Engineer: The target is a KTSC domain-containing protein from Chitinophagaceae: MGKPVFTTKSTTIHRIDYNDKEKSMEIEFRSGNVYRYYDIPARLWKVFQLYIECEGSPGSFFNEYIKGQFTSEKIKDVNAEED

The starting antibody Fv is: VH: EVQLLESGGGLVQPGGSLRLSCAASGFTIDDVNMSWVRQAPGKGLEWVSSILPLIGTTYYADSVKGRFTISRDNSKNTLYLQMNSLRAEDTAVYYCARTRTDSDGDVTGIDVWGQGTTVTVSS VL: QAVLTQPASLSASPGASASLTCTLRSGINVGDKKIYWYQQKPGSPPQYLLRYYSDSDKQQGSGVPSRFSGSKDASANAGILLISGLQSEDEADYYCMIIHDKSHVFGGGTKLTVL

This is the structural model for those sequences.
Amino acid sequence: MGKPVFTTKSTTIHRIDYNDKEKSMEIEFRSGNVYRYYDIPARLWKVFQLYIECEGSPGSFFNEYIKGQFTSEKIKDVNAEED
Amino acid sequence: EVQLLESGGGLVQPGGSLRLSCAASGFTIDDVNMSWVRQAPGKGLEWVSSILPLIGTTYYADSVKGRFTISRDNSKNTLYLQMNSLRAEDTAVYYCARTRTDSDGDVTGIDVWGQGTTVTVSS
Amino acid sequence: QAVLTQPASLSASPGASASLTCTLRSGINVGDKKIYWYQQKPGSPPQYLLRYYSDSDKQQGSGVPSRFSGSKDASANAGILLISGLQSEDEADYYCMIIHDKSHVFGGGTKLTVL
């Protein structure tokens, strides 16, 4: 299990946590909402890390290569917790 | 066992073109970040270009933008650098280079370098 | 002006320590950057030595002796490569590198002479 990646320069993503055993990726957005994405190949995660290391935007990578391409679940909803 | 082998260097006139090749063995080039780094005679290292695995995003040094193109052929496990509109200041040894994530998930520095191929741009 | 500045040369005696500096340009904070170090001997390609971000986020290159270590001097805005117990084989050119503006940026290099 790898360590979470925190992004200080992304306007949309705060934290990315990849679980290699489960092949799942949790993304915490700046809103505080958290989503879990399933069946994320380890190879895609390695490319994401290299992209961020080269100062690529995590939000751009997410929108292009992850959003809408993998089964996901909202695991934390900031609006629901206000209740 | 992990090896990078550059070829295609030579003597070329200003304004000419040359294509460098880098054959990789012991690993798959589309799994790692691949780069070209050059060194002019008696000078330091200068990064030239990189290409990301899978998505193929490319990056170039300002000194070569619009003139050089990095590419790869995954079926041949080979990296290329197409160099056009060559100038005297492009004279250098050109190294093929690899950056990867290690088994702990940490991004490495350039952990494998080739022996280099020499490009001389002279009239 | 230059993104990374290294002294052109440094001399030290066998068994002593050498401290090689890599100063970042004003406007780039050393605390925000991973500092990569490479060694190059004449006629050979460079070799990766280590990367330093912090004491909890660093990496030694494969087969690189522990007498090579990295650190930072925040007041000087500089990365530091420390080589302790200097040996004649440590005589080489040393380059620092950072990733900045989507580019790999190398310093000009320091020639270390072991006398």

What does the site look like?

Analyst: Numbering runs sequentially along each chain. The heavy chain covers a hydrophobic helical patch around target V47, L50 and Y51, while heavy D30 and D31 pair with target R43. Light-chain lysines meet target E53 and E55. All structures and outcomes here are computed, not measured.

Engineer: Heavy L52, in CDR-H2, rests against target L50 and Y51. Does L52→T make this a better binder?

Analyst: No, it is predicted to be far worse, with no reliable binding pose. Threonine is shorter and more polar, so it probably covers this patch poorly.

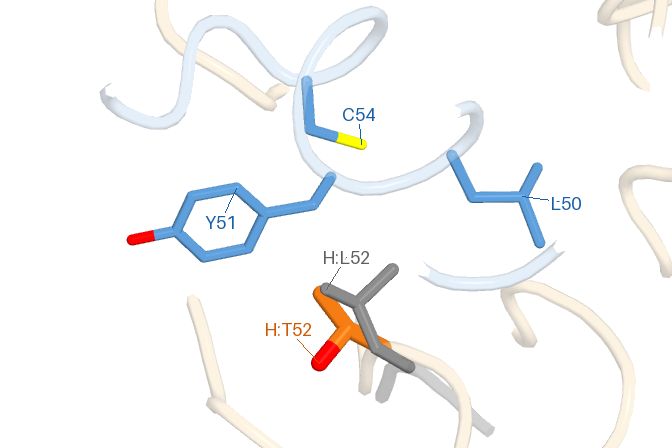
Heavy L52→T is overlaid on the earlier pose, with the old side chain gray, the new one orange, and target L50, Y51 and C54 blue. Dashes in these pictures mark polar contacts in a single prediction; the text goes by what most predictions agree on, which may be fewer bonds.

Engineer: Heavy N33 in CDR-H1 contacts target L50, and heavy T101 in CDR-H3 grazes target K46 and Q49. Judging by predicted binding, is N33→S with T101→H worth synthesizing?

Analyst: No, it is expected to bind far worse. No convincing complex emerges, and neither substitution can be blamed alone.

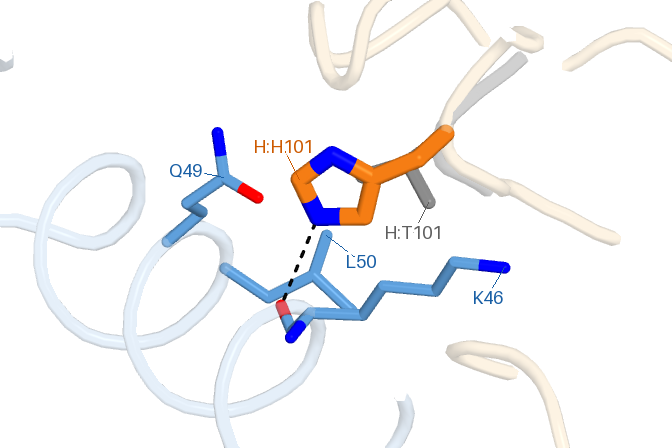
Heavy T101→H is shown with target K46, Q49 and L50.

Engineer: Light D101, in CDR-L3, hydrogen-bonds through its backbone to target E55. Is D101→N deleterious?

Analyst: No, it is predicted to be neutral. The bond persists, as suits a backbone contact, though heavy L54 loses touch with target L44. The start remains the running best.

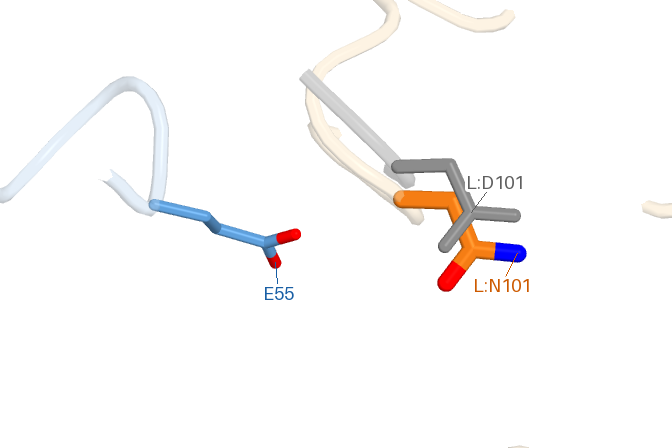
Light D101→N is shown with target E55.

Engineer: Heavy T57, in CDR-H2, only brushes target Y51. Give me a call on T57→F: keep, cut, or indifferent?

Analyst: Cut; predicted binding worsens. The pose becomes uncertain, perhaps because the ring is too bulky here.

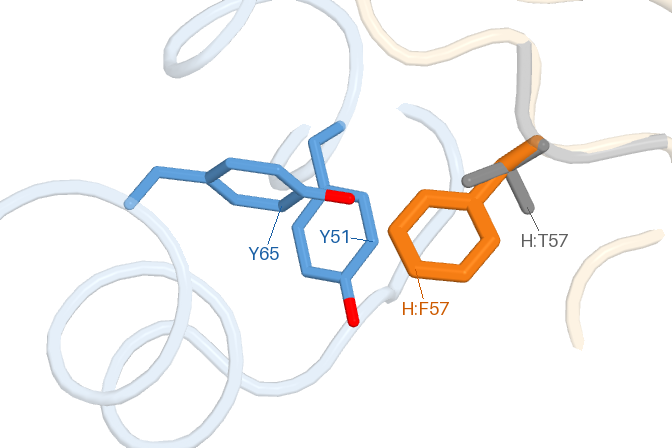
Heavy T57→F is shown with target Y51 and Y65.

Engineer: Back to light D101 and its backbone bond to target E55. Is binding enhanced by D101→S?

Analyst: Yes, it is predicted to be, and this becomes the running best. Serine makes the same bond, so the contacts don't explain the gain.

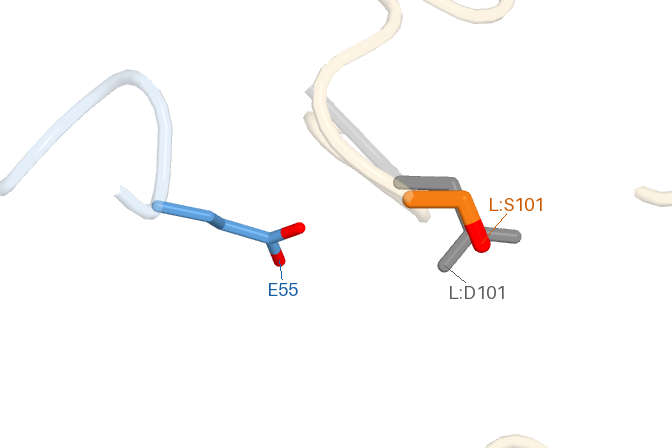
Light D101→S is shown with target E55.

Engineer: Heavy D106 in CDR-H3 forms a salt bridge with target K3, as light K33 in CDR-L1 does with target E55. Do heavy D106→R and light K33→Y make a better binder?

Analyst: No, a worse one in the predictions. Arginine puts a positive charge near target K3, and tyrosine hardly reaches target E55, although light K102 gains contact there. Either lost bridge could matter.

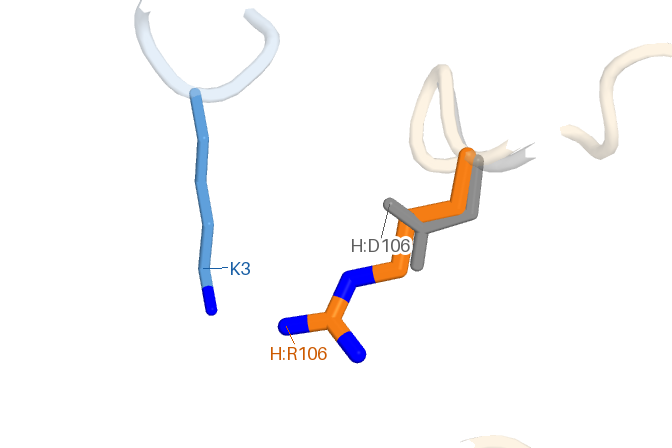
Heavy D106→R is shown with target K3.

Engineer: Light K102, in CDR-L3, hydrogen-bonds with target E55. Is the K102→H variant worth synthesizing?

Analyst: No, it is expected to bind worse. Histidine bonds to the backbone of target C54 instead, and heavy Y59 loses its contact with that cysteine. The exchange apparently doesn't repay those losses.

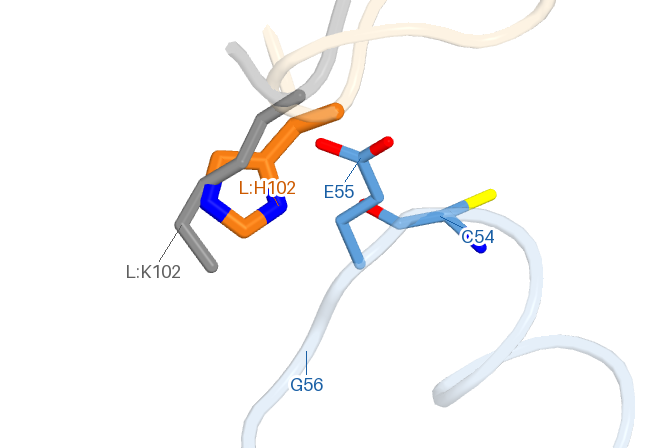
Light K102→H is shown with target C54, E55 and G56.

Engineer: Heavy I55, in CDR-H2, nestles among target V47, Y51, F61 and Y65. Is I55→R deleterious?

Analyst: Yes, severely so in the predictions, which find no dependable pose. This hydrophobic cluster probably cannot accommodate a long, charged side chain.

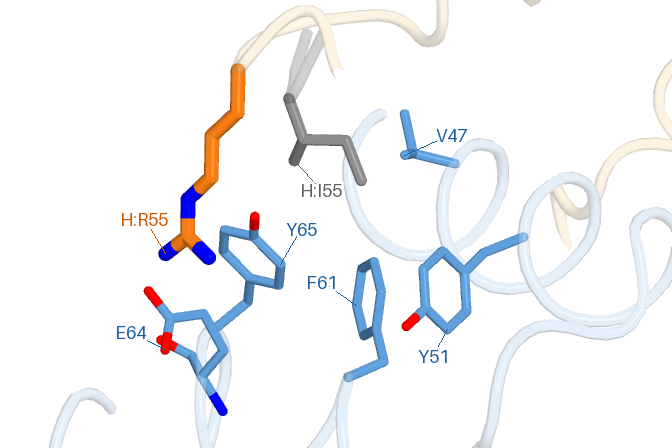
Heavy I55→R is overlaid on the earlier pose with target V47, Y51, F61, E64 and Y65.

Engineer: Heavy N33 touches target L50, and heavy P53 in CDR-H2 lies against target V47 and L50. N33→V with P53→D: keep, cut, or indifferent?

Analyst: Cut; modelled binding worsens. Valine still meets target L50, but aspartate finds no lasting partner. Despite added packing elsewhere, target R43 loses its hydrogen bond with heavy D30 and its salt bridge with heavy D31. Removing proline may be the cost, but this variant doesn't isolate it.

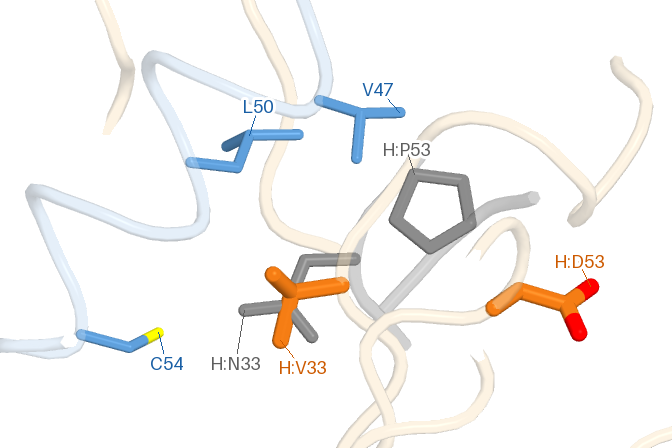
Heavy N33→V and P53→D are shown with target V47, L50 and C54.

Engineer: Heavy Y59, in CDR-H2, leans on target C54. Is binding enhanced by Y59→V?

Analyst: No, predicted binding is greatly diminished, and the pose is unresolved. Valine probably lacks the ring's reach.

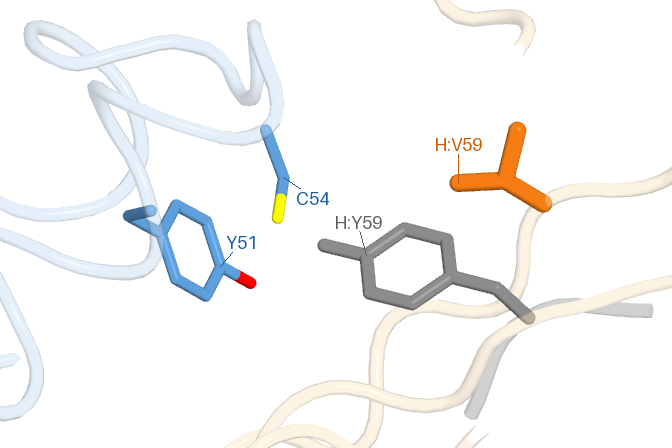
Heavy Y59→V is shown with target Y51 and C54.

Engineer: Heavy T101 skims target K46, Q49 and L50. Does T101→V make a better binder?

Analyst: Yes, a far better one by prediction, and it joins light S101 in the running best. Valine settles against those same residues. Swapping a hydroxyl for a methyl at similar size likely suits target L50 and the nonpolar stems of K46 and Q49.

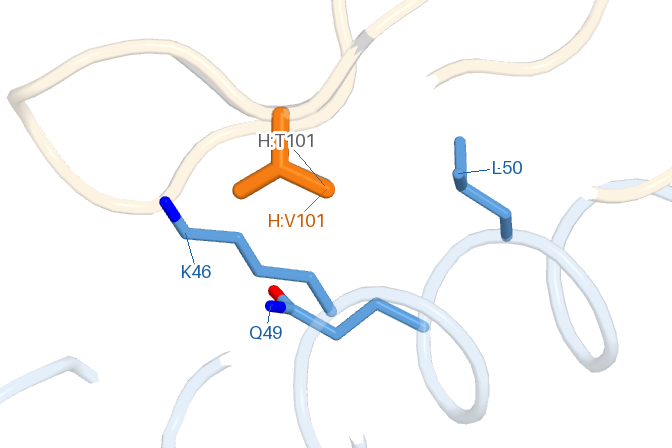
Heavy T101→V is shown with target K46, Q49 and L50.

Engineer: Heavy L52 still sits on target L50 and Y51. Is L52→F worth synthesizing?

Analyst: No, it is expected to bind far worse. Phenylalanine keeps both contacts and adds target C54, and new contacts appear elsewhere, including a salt bridge from light D32 to target K9. But heavy Y59 loses target C54, and light K102 loses its bonds to target E55. The ring may displace more valuable interactions.

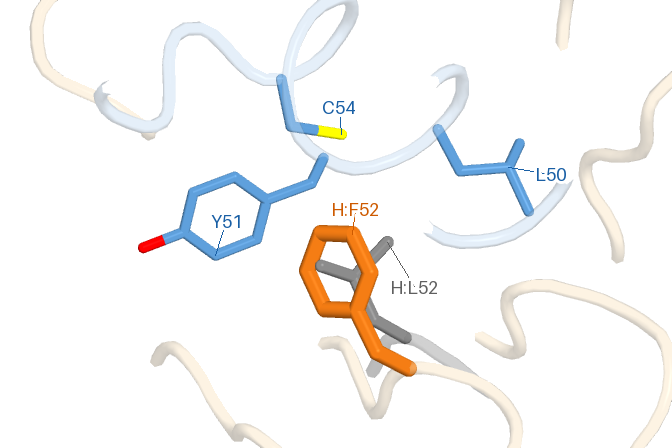
Heavy L52→F is shown with target L50, Y51 and C54.

Engineer: Light Y36, in CDR-L1, hydrogen-bonds to target E53. Is Y36→N deleterious?

Analyst: Yes, the predicted loss is large, with no trustworthy pose. Asparagine can donate a hydrogen bond but is probably too short to make this one.

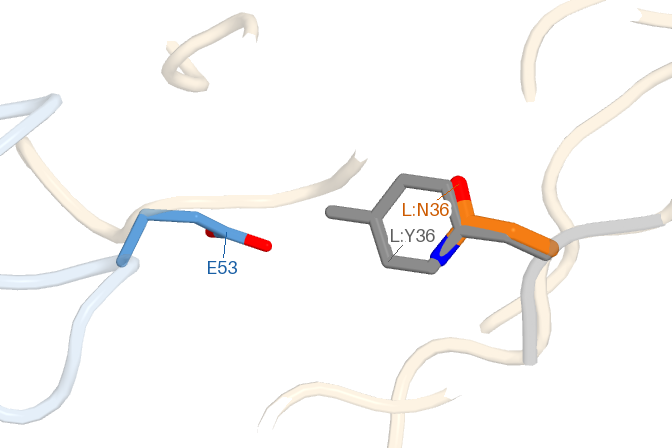
Light Y36→N is overlaid on the earlier pose with target E53.

Engineer: Heavy N33 contacts target L50, and light S101 has the backbone bond to target E55. What is your call on heavy N33→L with light S101→D?

Analyst: Keep; computed binding improves, and both enter the running best. Leucine spans target L50 and C54, while aspartate retains the backbone bond. Since serine outranks aspartate in the earlier comparison, leucine's wider packing is a plausible cause, though no variant tests it alone.

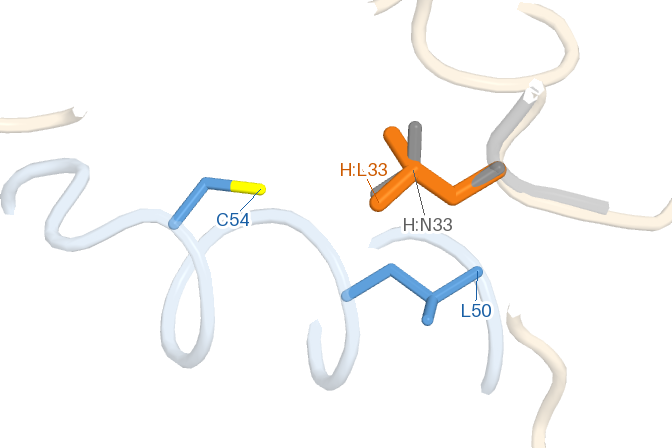
Heavy N33→L is shown with target L50 and C54.

Engineer: Light K33 pairs with target E55. Is binding enhanced by K33→Y alone?

Analyst: No, predicted binding is essentially unaltered, so lysine stays. Tyrosine makes no consistent contact, suggesting this bridge is dispensable. That points to heavy D106→R in the earlier paired loss, although the background differs.

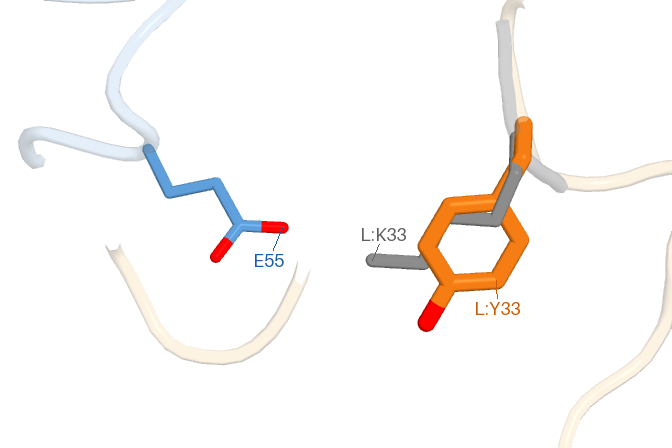
Light K33→Y is shown with target E55.

Engineer: Which design ranks best overall?

Analyst: The one carrying heavy N33→L and T101→V, with light D101 restored, which is predicted to bind far better than the start: VH: EVQLLESGGGLVQPGGSLRLSCAASGFTIDDVLMSWVRQAPGKGLEWVSSILPLIGTTYYADSVKGRFTISRDNSKNTLYLQMNSLRAEDTAVYYCARTRVDSDGDVTGIDVWGQGTTVTVSS VL: QAVLTQPASLSASPGASASLTCTLRSGINVGDKKIYWYQQKPGSPPQYLLRYYSDSDKQQGSGVPSRFSGSKDASANAGILLISGLQSEDEADYYCMIIHDKSHVFGGGTKLTVL

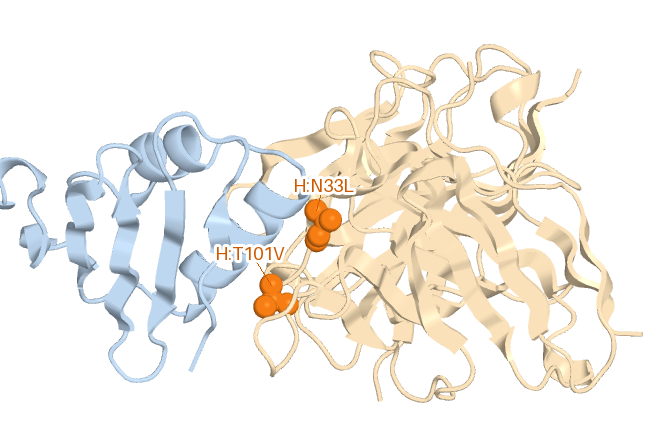
The final complex is shown with the target pale blue, the binder pale orange, and side chains that differ from the start as orange spheres.

Engineer: So what does this target want from a binder?

Analyst: The predictions favor closely fitted hydrophobic side chains along the target helix from K46 to C54: aliphatic ones at heavy L33, L52, I55 and V101, a ring at heavy Y59, and probably proline at heavy P53. Around that core, they favor hydrogen bonds from light Y36 to target E53 and light K102 to target E55, and probably acidic heavy residues facing target K3 and R43. They disfavor arginine in the hydrophobic cluster, phenylalanine at heavy 52 or 57, and shorter side chains at heavy 52, heavy 59 or light 36.